# Tuning an antibody Fv against a RelE/ParE family toxin

The starting design is an antibody Fv that lays its CDR-H3 alongside the N-terminal strand of the target, a type II toxin-antitoxin RelE/ParE family toxin from Nitrobacteraceae (possibly a single domain of it). All structures and binding outcomes here are predictions from modelled interfaces, not measurements.

Target: MQLRYSRYVRSDLDTIWDTIAPHGVFTADAWLDKIEARFAQLLQFPYSAPIHSEIAANARALVVERWLVIYSVTSDSVDIIRVVDGARDLSRLDLPTD

Starting Fv: VH: QVQLVQSGAEVKKPGSSVKVSCKASGGSFSFTFISWVRQAPGQGLEWMGWIFPGSGYPNYAQKFQGRVIITADESSNTAYMELNSLKSEDTAVYYCAKDGETVEGGITTVTLGEFKIWGQGTMVTVSS VL: DIVLTQTPLSLPVSLGDQASISCRSSQSLVHSEGNTFLHWYLQKPGQSPKLLIYKVSNRASGVPDRFSGSGSGTDFTLKISRVEAEDLGVYFCSQLDHNPRVTFGAGTKLELK

Folding the sequences together gives this model.
């Protein structure tokens, strides 16, 4: 089993950190930890979040409070695609072309 | 270039607990898993479980479920393994190990169970 | 859990011999996308295990080409074309299942006759 991270994931997390950090650096770190912990949860429970075909075929979205972890599942990997604000227009989201 | 440095050897009595630390240097625990593997003297390797740092959701081998607690602190790059209700059969060297990761085309792949980096081991002796 | 059975448990050799170590799994390790998460480690006396071969046949960085891995399904083999003194130690196979959980074979001790 593999865990794969798209090229957007690090910058998505950086953007989230930057949004929260003016309100407290420890708070921003705690939220990133909480979001990142859900990546491991998806390895244990890969089908726990519903399919969101409006984003991409076989895309799933896990809710982490106001954030969404957008991912897909193969037979041997969980692919973390994006981590975005839940209020964002998901139909306009840039996705990796692979 | 990541190195895993473990806490020192411990001698324990039956019924007590031990907590072994594993600190990463030359890199971070970001987006990766830390496993604990033990080896009794003259015996083979036993996988105990893994954790994703910052997660409250470790995965344990069935044999150790209920006795082992694996935790991690991403801000200090340190993982911990605590084994409770120690018995003489728990005398072993305890290793932490990190999965390999590769980056191709901006995609980072972590292969769980492909232990590329190992700590030096921590001897835990349980005797009365 | 998936059981890995290594044979032989002890393999006495002379330096320069070819060596062959078997690892058999209780279930097929082939995933639908063709990956097989079977790995080999070498542990020298007093040292931590070191990754030797990953995903059946891929040599880890710094591993000499006298080591080769092969196999599919349930049957896997590690070969050493010419044993050198630095190759002595205990060889372990490992696998990752879909749970995911890791299991190791019992080990094969490569030792001088």
């Amino acid at each position: 089993m593999q865990l794969r991270y798209s090229r957007y994931v690090r910058s998505d997390l950086d953007t989230i950190w930057d949004t929260i950090a003016p309100h407290g650096v420890f708070t921003a770190d705690a939220w990133l930890d909480k979001i990142e912990a859900r990546f491991a949860q998806l390895l244990q429970f890969p089908y726990s979040a519903p399919i969101h075909s409006e984003i991409a075929a076989n895309a799933r979205a896990l809710v982490v409070e106001r954030w969404l972890v957008i991912y897909s599942v193969t037979s041997d990997s969980v692919d973390i695609i994006r981590v975005v604000d839940g209020a964002r227009d998901l139909s306009r989201l840039d996705l990796p072309t692979d | 270039q990541v190195q895993l440095v473990q806490s020192g050897a411990e001698v324990k009595k039956p019924g007590s607990s031990v907590k072994v630390s594993c600190k990463a240097s030359g890199g971070s625990f970001s987006f990766t898993f830390i496993s604990w593997v033990r080896q009794a003297p003259g015996q083979g390797l036993e996988w105990m479980g893994w954790i994703f740092p910052g997660s409250g959701y470790p995965n344990y081998a069935q044999k150790f479920q209920g006795r082992v607690i694996i935790t991690a602190d991403e801000s200090s790059n340190t993982a911990y393994m605590e084994l409770n209700s120690l018995k003489s059969e728990d005398t072993a060297v305890y290793y932490c190990a990190k999965d390999g990761e590769t980056v191709e085309g901006g995609i980072t792949t972590v292969t769980l169970g492909e232990f590329k980096i190992w700590g030096q081991g921590t001897m835990v002796t349980v005797s009365s | 859990d998936i059981v890995l059975t290594q044979t032989p448990l002890s393999l006495p050799v002379s330096l320069g011999d070819q060596a062959s170590i078997s690892c058999r799994s209780s279930q097929s390790l082939v995933h639908s996308e063709g990956n097989t998460f079977l790995h080999w480690y070498l542990q020298k006396p007093g040292q931590s295990p070191k990754l030797l071969i990953y995903k059946v046949s891929n040599r880890a960085s710094g591993v000499p080409d006298r080591f080769s891995g092969s196999g599919s399904g349930t049957d896997f083999t590690l070969k050493i074309s010419r044993v050198e003194a630095e190759d002595l130690g205990v060889y372990f196979c490992s696998q990752l299942d879909h749970n995911p959980r890791v299991t190791f074979g019992a080990g094969t001790k490569l030792e001088l006759k």

H: and L: mark the antibody's heavy and light chains, each numbered sequentially. Residues without a prefix belong to the target.

In CDR-H3, H:Thr108, H:Val110 and H:Leu112 make backbone hydrogen bonds with Tyr5, Leu3 and Met1 respectively, much like an added β-strand. H:Phe31, H:Phe33 and H:Phe52 cover a neighbouring, largely helical surface that includes Leu13, Phe39, Ala40 and Leu43. CDR-L1 meets Met1 and the loop carrying Ser75 and Asp76.

Each design is built on, and compared with, the best one so far, called the reference.

## 1. H:p.Val110Ile/L:p.Phe37Tyr

With these two mutations, the design scores far above the starting Fv. H:Ile110 keeps valine's backbone hydrogen bond to Leu3, and both residues are β-branched, which suits a strand. In CDR-L1, phenylalanine lay against Met1, Gln2 and Asp76. Tyrosine stays against Met1 and adds hydrogen bonds to its backbone and to Asp76.

L:Lys55 also gains a salt bridge with Asp76, while the H:Thr111–Gln2 and L:Asn35–Asp76 hydrogen bonds disappear. The new hydroxyl is a plausible contributor, but neither mutation is tested alone. Both carry forward into the new reference.

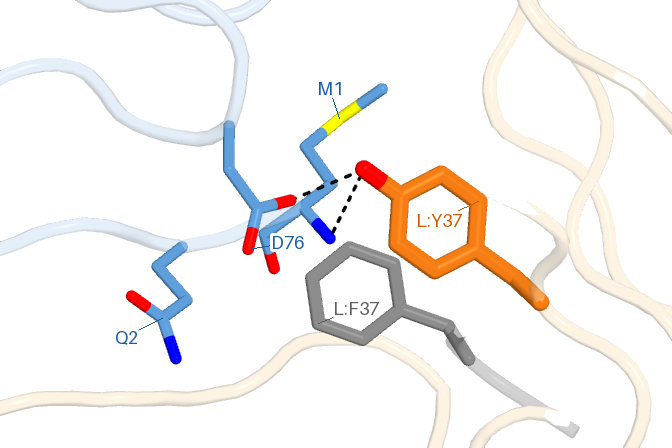
L:p.Phe37Tyr beside target Met1, Gln2 and Asp76, with the old side chain in gray, the new one in orange and the target in blue. Only one of the repeated predictions is pictured each time, with dashes for its possible hydrogen bonds; the discussion ignores those that don't recur across predictions.

## 2. H:p.Thr111Gln/L:p.Asn35Arg

This pair ranks far worse than the reference and is dropped. Individually the contacts look attractive: in CDR-H3, H:Gln111 adds a hydrogen bond to threonine's contact with Gln2, and in CDR-L1, L:Arg35 forms a salt bridge with Asp76, which asparagine only rested against. However, L:Tyr37 loses its hydrogen bond to Asp76. Arginine may compete for that carboxylate, or glutamine may suit the strand less well than threonine.

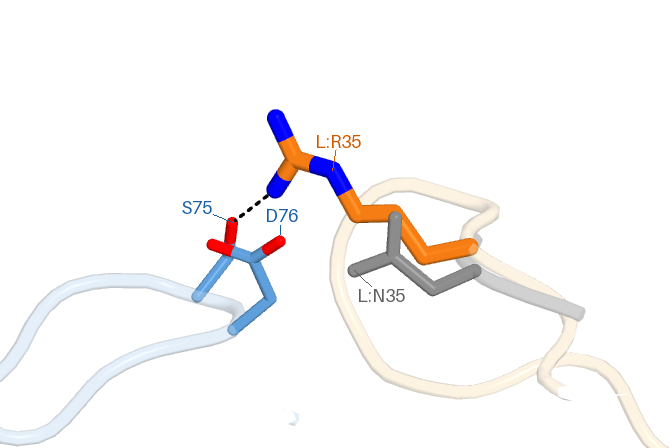
L:p.Asn35Arg with target Ser75 and Asp76.

## 3. H:p.Phe31Ile/L:p.Glu33Asp

The modelled interface deteriorates, so neither mutation is kept. In CDR-H1, phenylalanine reached Tyr5, Arg10, Leu13 and Glu36. Isoleucine keeps the backbone hydrogen bond to Tyr5 but no longer reaches Arg10 or Leu13. In CDR-L1, glutamate lay against Ser75, whereas the shorter aspartate only grazes Ser75 and Asp76. The L:Tyr37–Asp76 hydrogen bond goes too. Lost aromatic coverage is a reasonable explanation, though either mutation could be responsible.

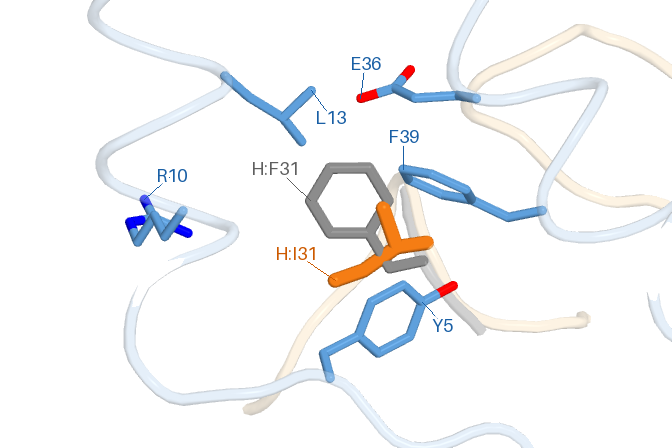
H:p.Phe31Ile with target Tyr5, Arg10, Leu13, Glu36 and Phe39.

## 4. L:p.Tyr37Lys

By the model, this design is far less likely to bind, and the reference stands. A lysine near Asp76 sounds sensible, but it gives up the rigid ring that lay against Met1 and the hydroxyl that bonded to the target. The complex cannot be placed reliably, so there are no new contacts to interpret. Positive charge alone apparently cannot replace tyrosine.

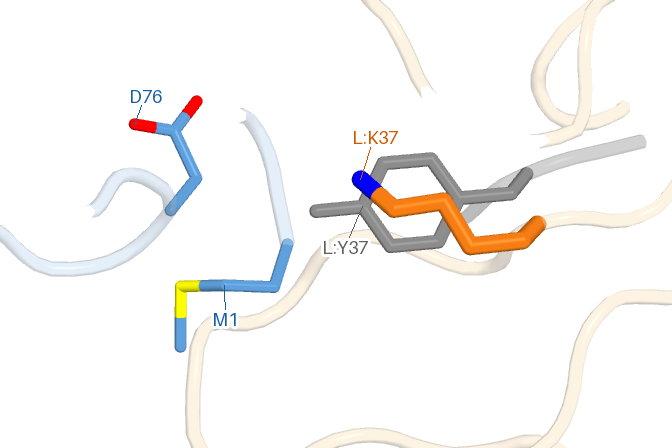
L:p.Tyr37Lys with target Met1 and Asp76.

## 5. L:p.Lys55Arg

Arginine at this CDR-L2 position scores below the reference, so lysine stays. Lysine formed a salt bridge with Asp76, while arginine loses it and only brushes Gln2. New contacts from H:Tyr57 to Ala37 and H:Thr111 to Gln2 do not compensate. Since the charge is unchanged, the bulkier guanidinium group probably fits less well beside Asp76.

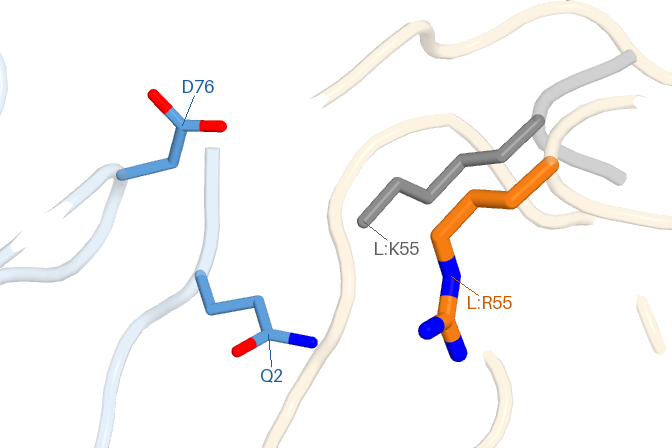
L:p.Lys55Arg with target Gln2 and Asp76.

## 6. H:p.Ser28Gly/H:p.Ile110Leu

The design ranks far worse, and both mutations are discarded. Position H:28, in CDR-H1, has no lasting target contact as serine or glycine. H:Leu110 keeps the backbone bond to Leu3 and even adds packing against Leu3 and Tyr5. On the light chain, though, the L:Lys55 salt bridge is lost and L:Glu33 sits close to the like-charged Asp76. Leucine might shift the docking, or glycine might loosen its loop, and this design cannot separate the two.

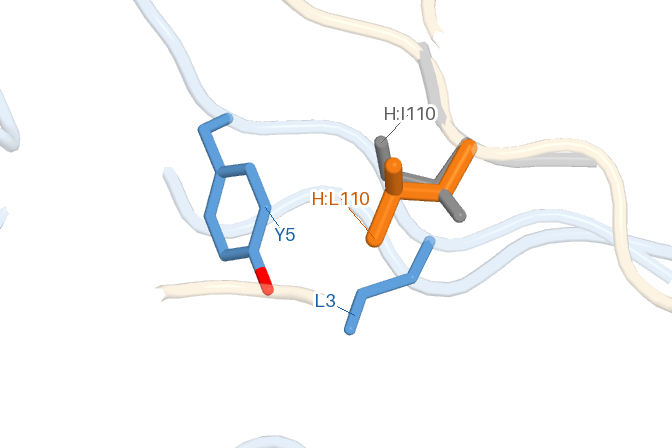
H:p.Ile110Leu with target Leu3 and Tyr5.

## 7. H:p.Thr108Ser/L:p.Tyr37His

Here the score falls far below the reference, which is retained. H:Ser108 preserves threonine's backbone bond and packing with Tyr5, and L:His37 reproduces tyrosine's hydrogen bonds to the Met1 backbone and Asp76. Asp76 gains a hydrogen bond from L:Asn35 but loses its salt bridge with L:Lys55. Otherwise the contacts offer little explanation for so large a drop.

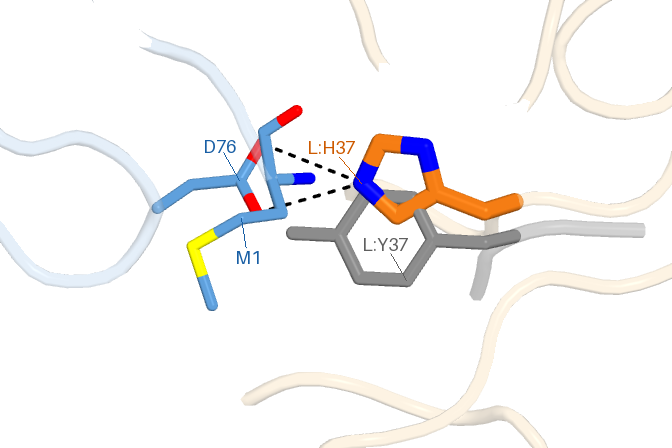
L:p.Tyr37His with target Met1 and Asp76.

## 8. H:p.Ile110Arg

This mutation makes binding far less likely, by the model, and is not kept. Isoleucine sat in the middle of the paired CDR-H3 stretch, bonded to the Leu3 backbone. With arginine, the model finds no dependable binding mode. A long, charged side chain is presumably hard to accommodate by the nonpolar Leu3 and the ring of Tyr5.

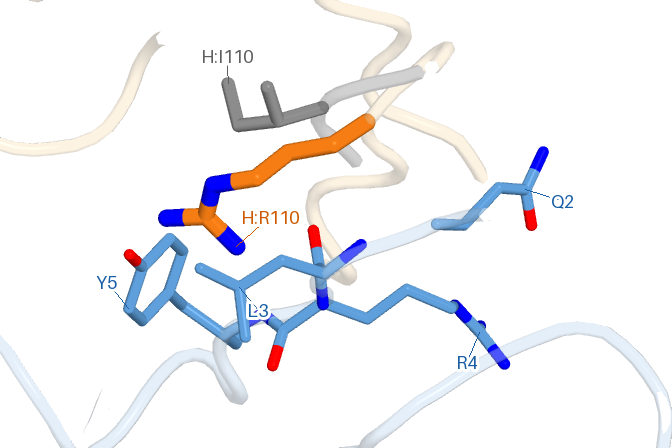
H:p.Ile110Arg laid onto the earlier design's pose, with target Gln2, Leu3, Arg4 and Tyr5.

## 9. L:p.Tyr37His

On its own, histidine ranks worse than tyrosine, which stays. As in design 7, it keeps the bonds to Met1 and Asp76, L:Asn35 bonds to Asp76, and the L:Lys55 salt bridge disappears. The shorter ring may therefore arrange Asp76's partners less favorably. The drop is smaller than in design 7, suggesting that H:p.Thr108Ser carried its own cost there, perhaps through the loss of β-branching.

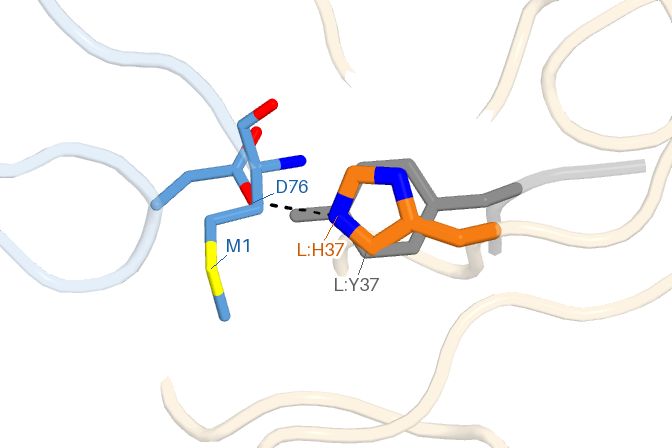
L:p.Tyr37His with target Met1 and Asp76.

## 10. L:p.Glu33Asn

The modelled interface improves, and this design becomes the reference. Glutamate lay against Ser75, while asparagine makes only glancing contact with Ser75 and Asp76. Elsewhere, H:Thr111 regains its hydrogen bond to Gln2 and L:His31 meets Met1. The likely benefit is the removal of a negative charge near Asp76. Aspartate in design 3 was similar in size but kept that charge, although its partner mutation clouds the comparison.

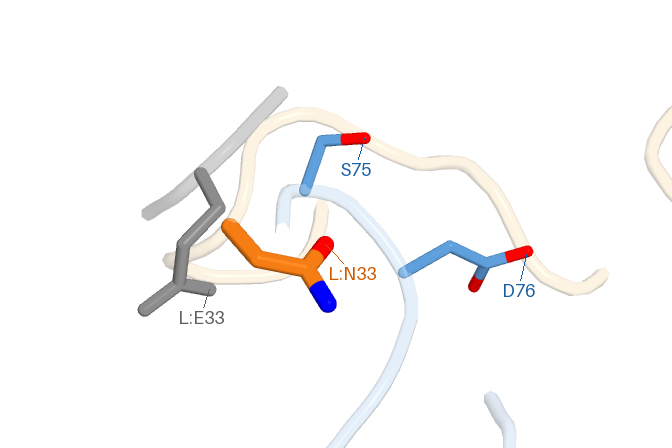
L:p.Glu33Asn with target Ser75 and Asp76, the old binder laid onto the new pose.

## 11. H:p.Phe52Tyr

This design scores about level with the reference and is not adopted. The CDR-H2 ring still lies against Glu36 and Ala40, and tyrosine adds a hydrogen bond to Tyr5, while H:Phe31 loses contact with Glu36. A hydroxyl gives up bonds to water on binding, which may cancel what the new bond offers.

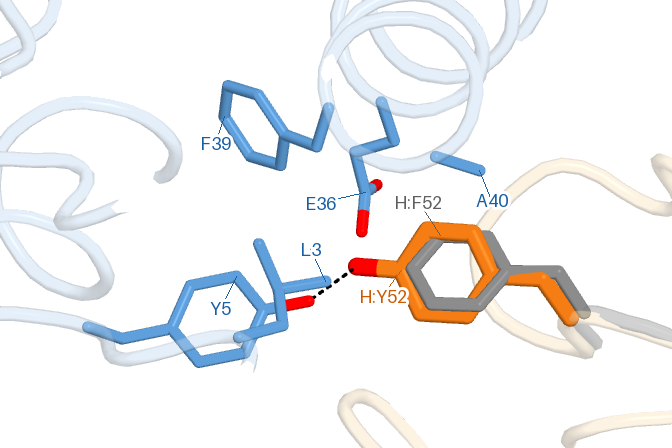
H:p.Phe52Tyr with target Leu3, Tyr5, Glu36, Phe39 and Ala40.

## 12. H:p.Gly54Val

Valine ranks better than glycine and joins the reference. Glycine, in CDR-H2, hardly reached the helical residues Asp33 and Glu36. Valine rests against Glu36 as H:Phe31 lets go of it, and H:Tyr57 gains contact with Ala37. The framework residue H:Glu74 is also no longer close to the like-charged Asp33. Filling a gap against the helix and easing that repulsion could both contribute.

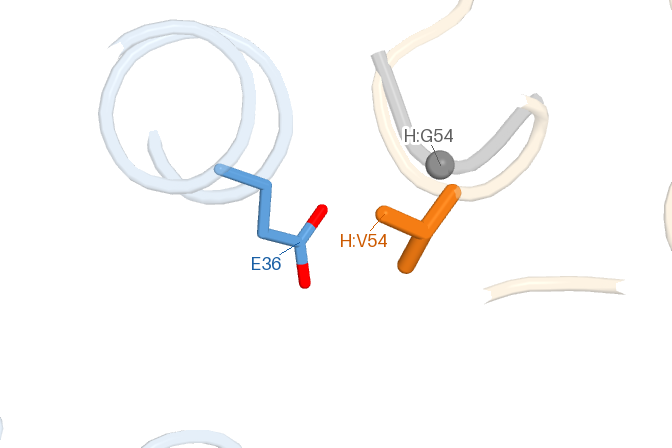
H:p.Gly54Val with target Glu36.

## 13. L:p.Tyr37Asp/L:p.Asn99Gln

The modelled interface deteriorates sharply, leaving the reference unchanged. L:Asp37 retains the hydrogen bond to the Met1 backbone but loses tyrosine's packing and its bond to Asp76. In CDR-L3, position L:99 only skims Gln44 with either side chain. Further off, H:Phe31 loses its backbone bond to Tyr5, and H:Tyr57 leaves Ala40 and Gln41. Replacing a ring with a carboxylate beside Asp76 is the likelier cause, though it is not isolated.

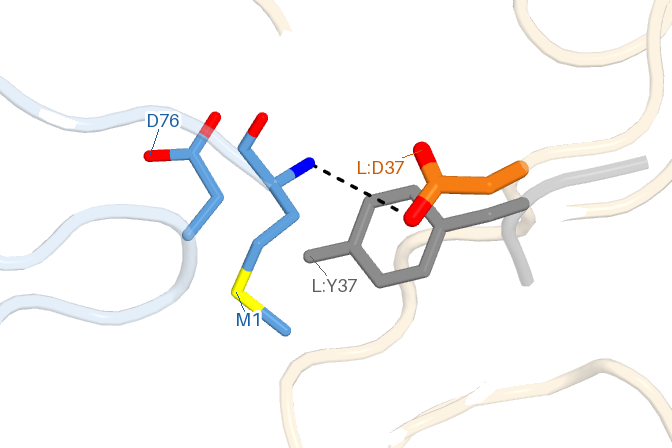
L:p.Tyr37Asp with target Met1 and Asp76.

## 14. L:p.Tyr37Ile

Isoleucine scores far below tyrosine and is set aside. It is hydrophobic, but has neither a flat ring to lay against Met1 nor a polar tip to bond with the Met1 backbone and Asp76. No trustworthy pose emerges. Together with the other substitutions here, this suggests that the site needs tyrosine's combination of shape, reach and hydrogen bonding.

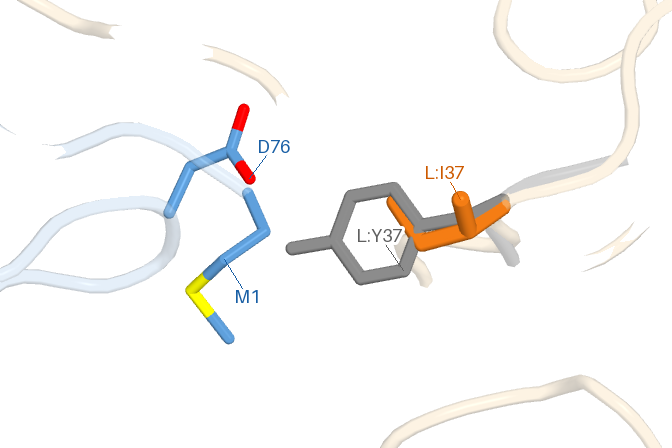
L:p.Tyr37Ile with target Met1 and Asp76.

## 15. H:p.Ile110Leu/L:p.Leu96Tyr

By the model, this pair is far less likely to bind, and it is not carried forward. In the reference, H:Ile110 pairs with the Leu3 backbone and L:Leu96, in CDR-L3, lightly touches Met1. The variant's placement is too uncertain to assign contacts. Tyrosine could crowd the target's N-terminus, and leucine may suit the strand poorly. Both designs with H:Leu110 fare badly, but each carries a second mutation.

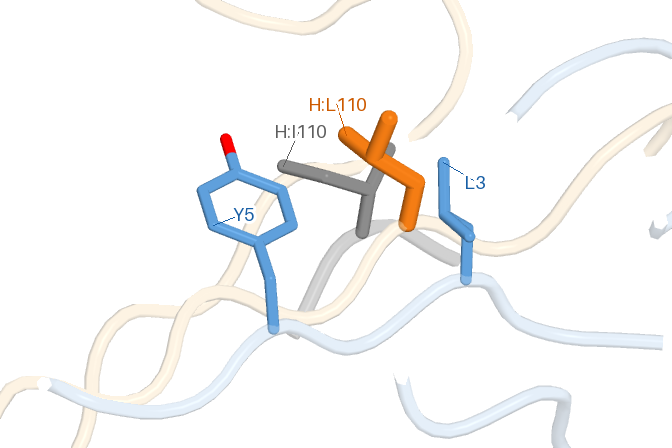
H:p.Ile110Leu with target Leu3 and Tyr5.

## The best design and what the target wants

Design 12 is the best overall, carrying H:p.Gly54Val/H:p.Val110Ile/L:p.Glu33Asn/L:p.Phe37Tyr. It ranks far better than the start, and its interface is predicted with confidence.

Final Fv: VH: QVQLVQSGAEVKKPGSSVKVSCKASGGSFSFTFISWVRQAPGQGLEWMGWIFPVSGYPNYAQKFQGRVIITADESSNTAYMELNSLKSEDTAVYYCAKDGETVEGGITTITLGEFKIWGQGTMVTVSS VL: DIVLTQTPLSLPVSLGDQASISCRSSQSLVHSNGNTYLHWYLQKPGQSPKLLIYKVSNRASGVPDRFSGSGSGTDFTLKISRVEAEDLGVYFCSQLDHNPRVTFGAGTKLELK

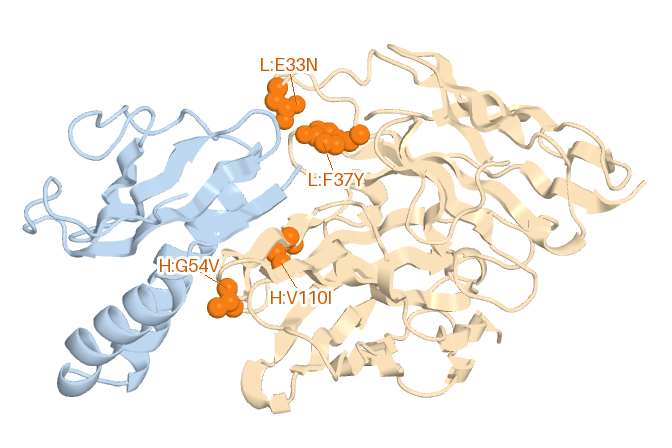
The whole final complex, with the target in pale blue, the binder in pale orange and the side chains that differ from the start as orange spheres.

Along the target's N-terminal strand, the predictions favor backbone pairing through H:108, H:110 and H:112, with β-branched side chains such as H:Thr108 and H:Ile110. On the helical face, they favor aromatic coverage from H:Phe31, H:Phe33 and H:Tyr57, either phenylalanine or tyrosine at H:52, and a compact valine at H:54 against Glu36.

Around Met1 and Asp76, the preferred arrangement is tyrosine at L:37, lysine at L:55 for the salt bridge, and a neutral asparagine at L:33, which in the final model hydrogen-bonds to the Ser75 backbone.

The predictions argue against replacing L:Tyr37, putting arginine at H:110 or L:55, and placing acidic residues near Asp76. Leucine at H:110 is also suspect. An added hydrogen bond or salt bridge is not enough to improve a design, so check what happens to Asp76's existing partners whenever you introduce one.